Student: Which surface of this DNA-binding phage protein from Pseudomonadota does the 65-residue minibinder cover?
Target: MALTRDFKETVKARAERDPEFRVALLEEALDAFLNADLNTGKVLLRDYVNATVGFEQLGAQLQKSPKSLMRMLGERGNPRADNLFAVVAHLKAHEGVSFSVRRSGRP
Starting binder: SLSSYGPQRLVPFKNADKPRIGYFFPEKDDSPESRGLYLLYDDESKRFVRYPNVTKEEAEAILNQ

Computed backbone of the complex, before any changes:
């Protein structure tokens, strides 16, 4: 306790002041999903949402209950693909960025 | 083992004002021998760097480099 800081507050503070870090969270979450690592991707998305719009605002914007979104990204959540990618698409638009898939390791 | 789900915080003492951000995802449990995925944000590349199959001790060593 005395030697560590609250991780959530540390991530939130960084995300609030550093747009490149926020975008990196989204990129890494997508990369995790593409590696079939749902757990990692959900944690990174939760941290992004908690540091930016919050689940209440996200729910209003997607016309979904905040509880449903929190459960979907929670430890036991197994989101349907349409719901998961609706969240991702909304958050990328919030950042004003576009992501493209690129193959690594080949010219 | 309260949660094998969440990340663990690793903040280097030297950079208290601008802490580096890393996520450790254990594969099994929170024991010192347990290996997992470490994601460390790199300020130069503006991306997380992936370090698979490491222990917490190894992740802390990476964090403090």
């Amino acid at each position: 306790m005395a030697l560590t800081r609250d991780f959530k507050e540390t991530v939130k503070a960084r995300a609030e002041r550093d747009p490149e870090f926020r975008v990196a969270l989204l990129e890494e979450a997508l990369d995790a999903f593409l590696n079939a690592d749902l757990n990692t991707g959900k944690v990174l998305l939760r941290d992004y949402v908690n540091a930016t719009v919050g689940f209440e605002q996200l729910g209003a914007q997607l016309q979904k209950s905040p509880k449903s979104l929190m459960r979907m990204l929670g430890e036991r959540g197994n989101p349907r693909a349409d719901n998961l990618f609706a969240v991702v698409a909304h958050l990328k638009a919030h950042e004003g960025v576009s992501f493209s898939v690129r193959r690594s390791g080949r010219p | 083992s309260l949660s094998s789900y969440g990340p663990q915080r690793l903040v280097p003492f030297k950079n208290a004002d601008k802490p580096r951000i890393g996520y450790f995802f254990p594969e099994k449990d929170d024991s010192p021998e347990s290996r997992g995925l470490y994601l460390l944000y790199d300020d130069e590349s503006k991306r997380f760097v992936r370090y698979p199959n490491v222990t917490k001790e190894e992740a802390e060593a990476i964090l403090n480099q």

Tutor: A mostly helical face, where the target's F7, V11, F21, A24, L25, V43 and L44 form a hydrophobic patch bordered by charged R14, E27, E28 and D47. The binder meets it with strands and loops. All structures and binding effects here are computed, not measured.

Student: Is the L39H+Y41N candidate a stronger or weaker binder than the start?

Tutor: Much weaker, by prediction. Originally, binder L39 touches target E28, and binder Y41 lies against target R14, F21 and A24. Smaller, polar asparagine may cover that surface poorly, but the candidate has no reliable pose, and either mutation could be responsible.

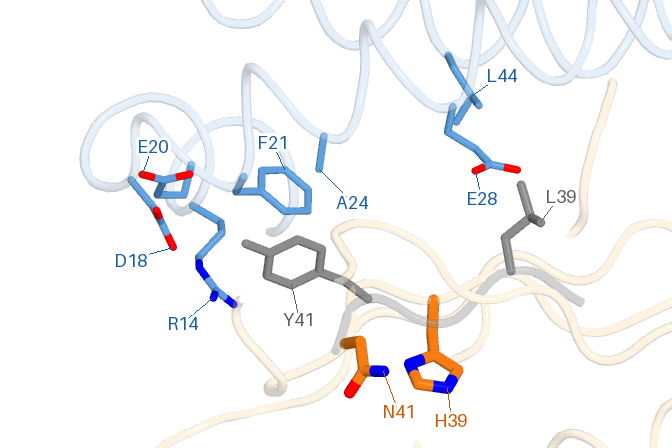
L39H+Y41N laid onto the starting pose near target R14, F21, A24 and E28, with old side chains gray, new ones orange and target residues blue. Each close-up shows one of several predicted models, with close polar atoms joined by dashes; some don't hold up in repeat predictions, and the text doesn't count them.

Student: Is D43E+R47Q likely to gain or lose affinity?

Tutor: Likely neither. Binder E43 preserves the salt bridge to target R14. Glutamine at binder 47 gives up the one to target E27 and only grazes A24, so that bridge seems dispensable.

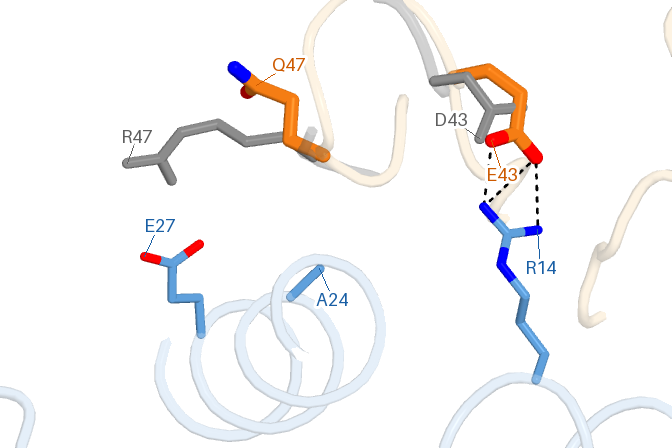
D43E+R47Q with target R14, A24 and E27.

Student: Is the binder improved by Y5H+F48N?

Tutor: It appears not; predicted binding worsens and the pose moves. Binder 5 lets go of target V43 and E75. Binder 48, which covered target F21, A24, L25 and E28, keeps only E28. Both losses could contribute.

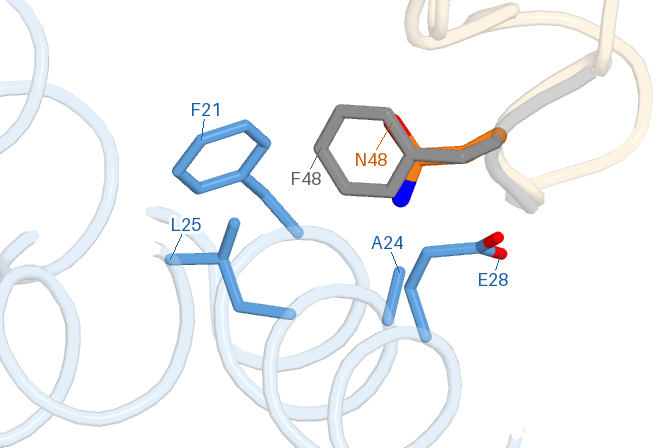
F48N with target F21, A24, L25 and E28.

Student: Does R9Q+F48L improve binding?

Tutor: No, it's predicted to be roughly neutral. Binder 9, previously without a lasting contact, reaches target F7. Binder L48 trades target F21 and A24 for L44 while keeping L25 and E28, suggesting that a nonaromatic hydrophobe can serve here.

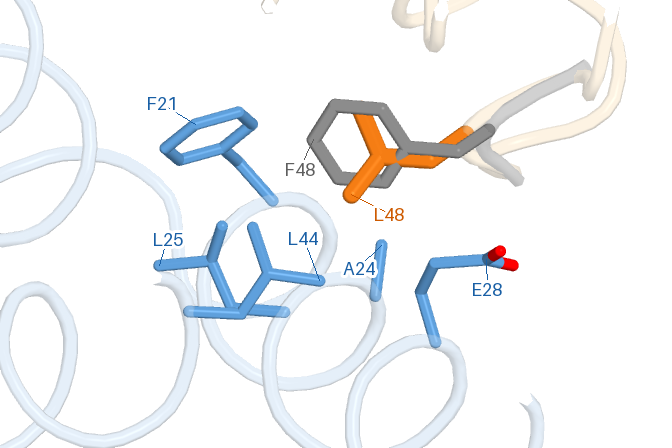
F48L with target F21, A24, L25, E28 and L44.

Student: Does R9K+F48W retain less affinity than the best design so far?

Tutor: No, it's expected to retain about the same. Binder K9 makes no persistent contact, and W48 covers the same target residues as phenylalanine. The larger ring fits without apparent benefit.

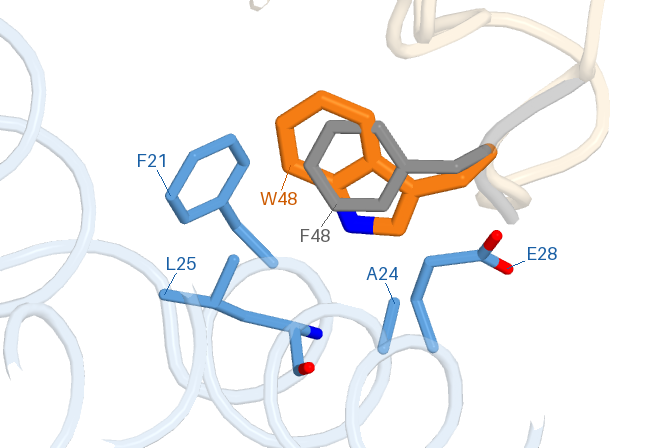
F48W with target F21, A24, L25 and E28.

Student: How's binding affected by Y41Q+D43E?

Tutor: It isn't, really, in the prediction. Binder Q41 keeps only target F21 of its old partners and hydrogen-bonds to the E20 backbone, while binder E43 loses the bridge to target R14. In the shifted pose, binder R9 pairs with target D47, perhaps compensating.

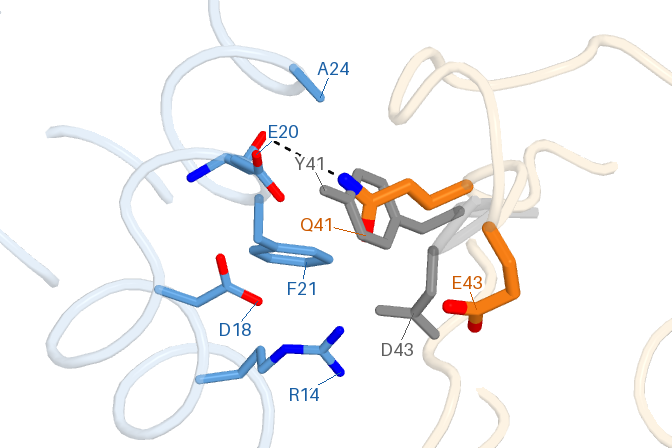
Y41Q+D43E with target R14, E20, F21 and A24.

Student: Is R9E+P19V stronger or weaker?

Tutor: Neither, it's modelled about on par. Binder E9 rests against target F7, while binder 19 goes from packing against target T10 to brushing T10 and R14. Reversing the charge at binder 9 seems tolerated.

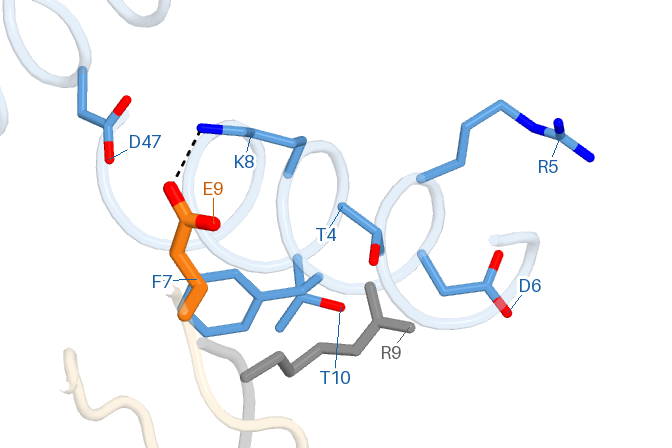
R9E with target F7, K8, T10 and D47.

Student: Would Y41I+R47H gain or lose affinity?

Tutor: It's likely to lose some. The pose shifts, binder I41 keeps only target F21, and binder H47 hydrogen-bonds to target E27 in place of the salt bridge. Isoleucine may suffer from having neither tyrosine's broad ring nor glutamine's hydrogen bond, though it isn't tested alone.

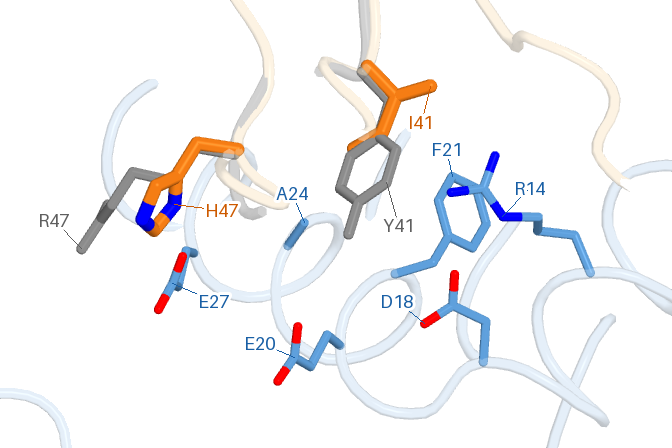
Y41I+R47H with target R14, F21, A24 and E27.

Student: Is the design improved by Y23L+K46L?

Tutor: It appears not; predicted binding worsens sharply, with no dependable pose. Binder Y23 ordinarily nestles among target F7, L25, V43 and L44 and hydrogen-bonds to D47, whereas binder K46 touches only target E20. That makes losing the tyrosine the likelier cause, though unproven.

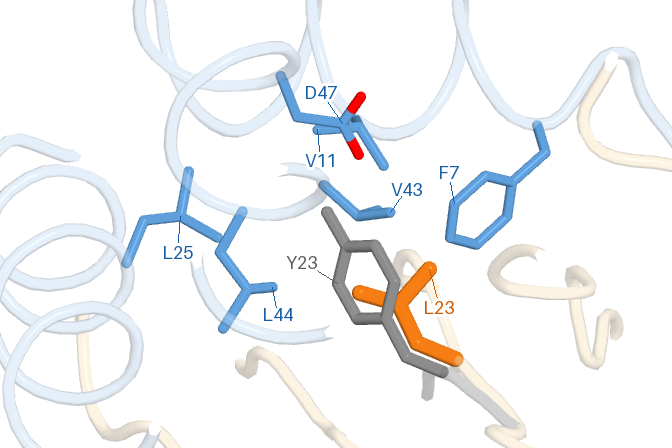
Y23L laid onto the starting pose among target F7, L25, V43, L44 and D47.

Student: Does S3L+A16G improve binding?

Tutor: No, it's computed to be roughly neutral. Binder 3 loses a glancing touch on target E75, and binder 16 has no stable contact before or after, so little is at stake.

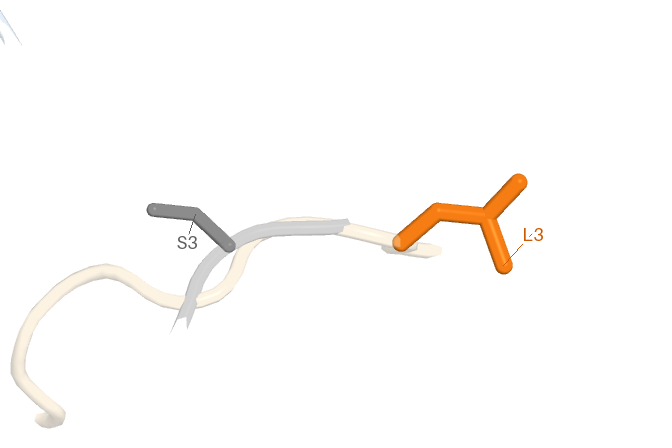
S3L, with the old binder laid onto the new pose and no target residue close enough to draw.

Student: Does R9K+F25Y retain less affinity?

Tutor: Yes, less is predicted, although binder K9 gains packing with target F7 and a salt bridge to D47. Binder Y25 meets target T40 and V43 just as phenylalanine does. R9K is tolerated alongside F48W, so I suspect the added hydroxyl, which is costly to bury unpaired, but the contacts don't settle it.

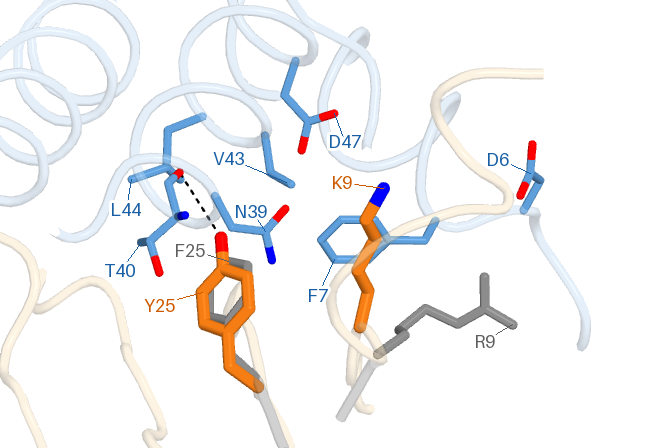
R9K+F25Y with target F7, T40, V43 and D47.

Student: How's binding affected by Y23F+F48N?

Tutor: Negatively, the prediction says. Binder F23 stays in the hydrophobic patch but cannot hydrogen-bond to target D47, and binder N48 only skims target A24 and E28. Both F48N candidates do worse, consistent with that position wanting a hydrophobe, though neither isolates it.

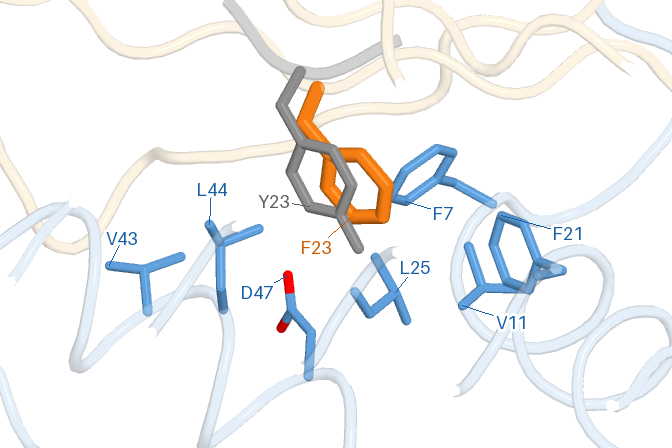
Y23F with target F7, V11, L25, L44 and D47.

Student: Is R9E+S34T stronger or weaker?

Tutor: Neither, by prediction. Binder E9 again leans on target F7, and binder 34 has no regular target partner as serine or threonine.

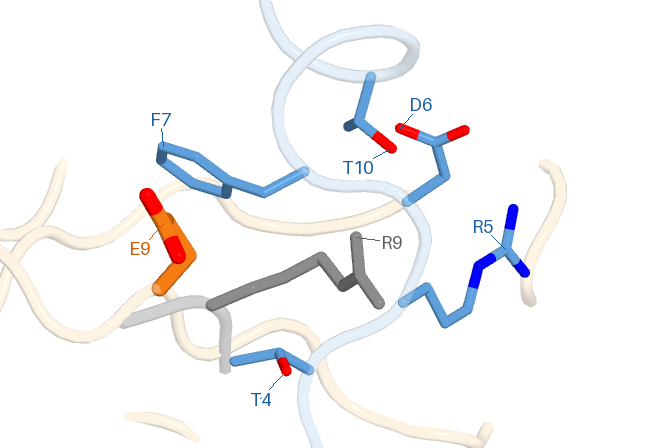
R9E with target D6, F7 and T10.

Student: Is P7F+F13E likely to gain or lose affinity?

Tutor: Likely to gain, so it becomes the best design so far. Yet the binder's new F7 only grazes the target's F7, which proline packed against, and binder 13 has no steady contact either way. The gains lie elsewhere: binder Q8 packs against and hydrogen-bonds to target T10, and binder P19's backbone bonds to target R14. Replacing rigid proline may let the loop resettle, but neither mutation can take sole credit.

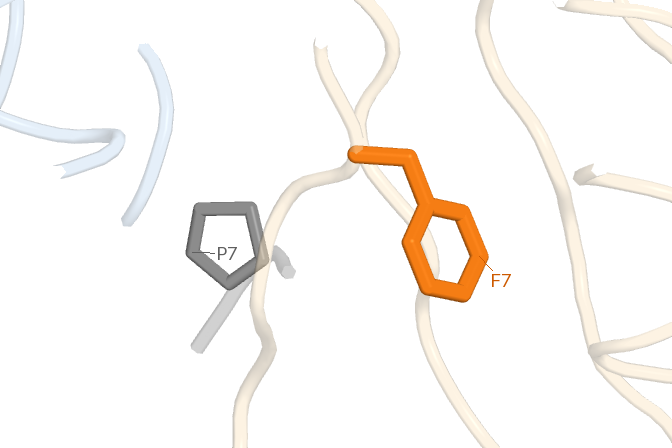
P7F, with the old binder laid onto the new pose and no target residue close enough to draw.

Student: With those carried forward, is the binder improved by A16P+R47K?

Tutor: It appears not; predicted binding hardly changes. Binder 16 still lacks a firm contact, and binder K47 drops the bridge to target E27, again suggesting that pairing matters little.

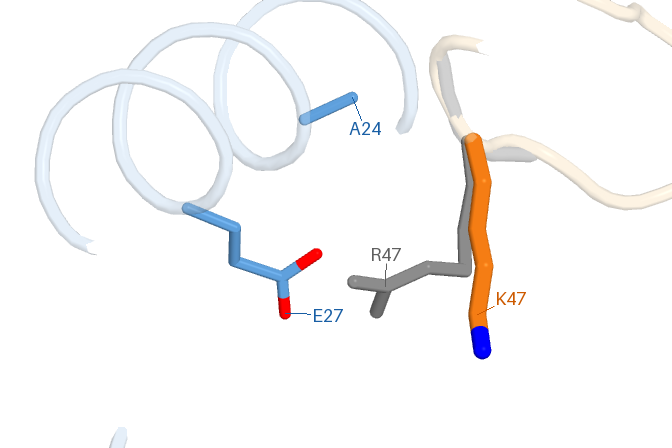
R47K with target A24 and E27.

Student: Does P12D+E60K improve on the best design so far?

Tutor: Yes, in the prediction, and both mutations are kept. Neither position contacts the target consistently, before or after, so the effect looks indirect. As the pose shifts, binder Y5 packs against target V43 and hydrogen-bonds to the backbones of L73 and G74, while binder Q8 leaves target T10.

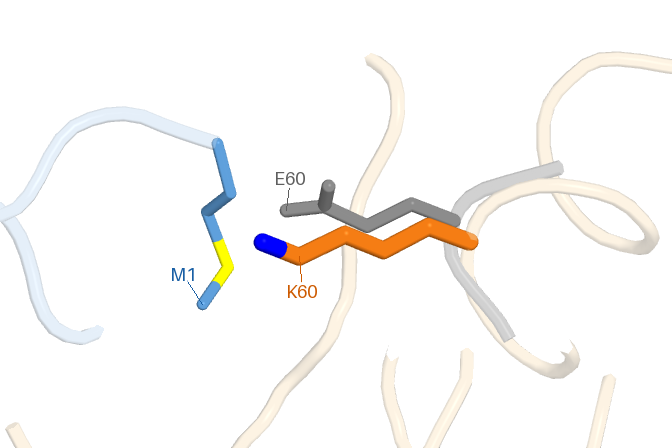
E60K with target M1.

Student: Which design is best overall?

Tutor: The one carrying P7F+P12D+F13E+E60K, predicted to bind far better than the start.
Final binder: SLSSYGFQRLVDEKNADKPRIGYFFPEKDDSPESRGLYLLYDDESKRFVRYPNVTKEEAKAILNQ

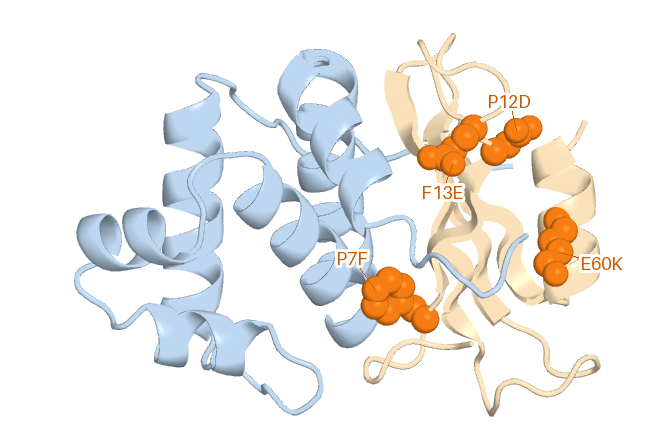
The final complex, with the target pale blue, the binder pale orange and side chains that differ from the start as orange spheres.

Student: So what does this target want from a binder?

Tutor: The predictions favor a hydrophobic center with polar contacts around it. Binder I21 covers target V11 and F21, binder Y23 sits against target L25, V43 and L44 while bonding to D47, and binder F25 meets target T40 and V43. Binder 48 suits a large hydrophobe, whether phenylalanine, leucine or tryptophan. Binder 41 suits tyrosine, with glutamine tolerated.

At the edges of the final model, binder Y5 bonds to the target's backbone, and binder R9, E13, D43 and R50 form salt bridges with target D47, R5, R14 and E28, respectively. Binder 9, 43 and 47 nonetheless accept substitutions, and the predicted gains accompany proline replacements at binder 7 and 12.

Since mutations come in pairs, the cautions are tentative: avoid replacing binder Y23, adding a hydroxyl at 25, putting asparagine or isoleucine at 41, or putting asparagine at 48.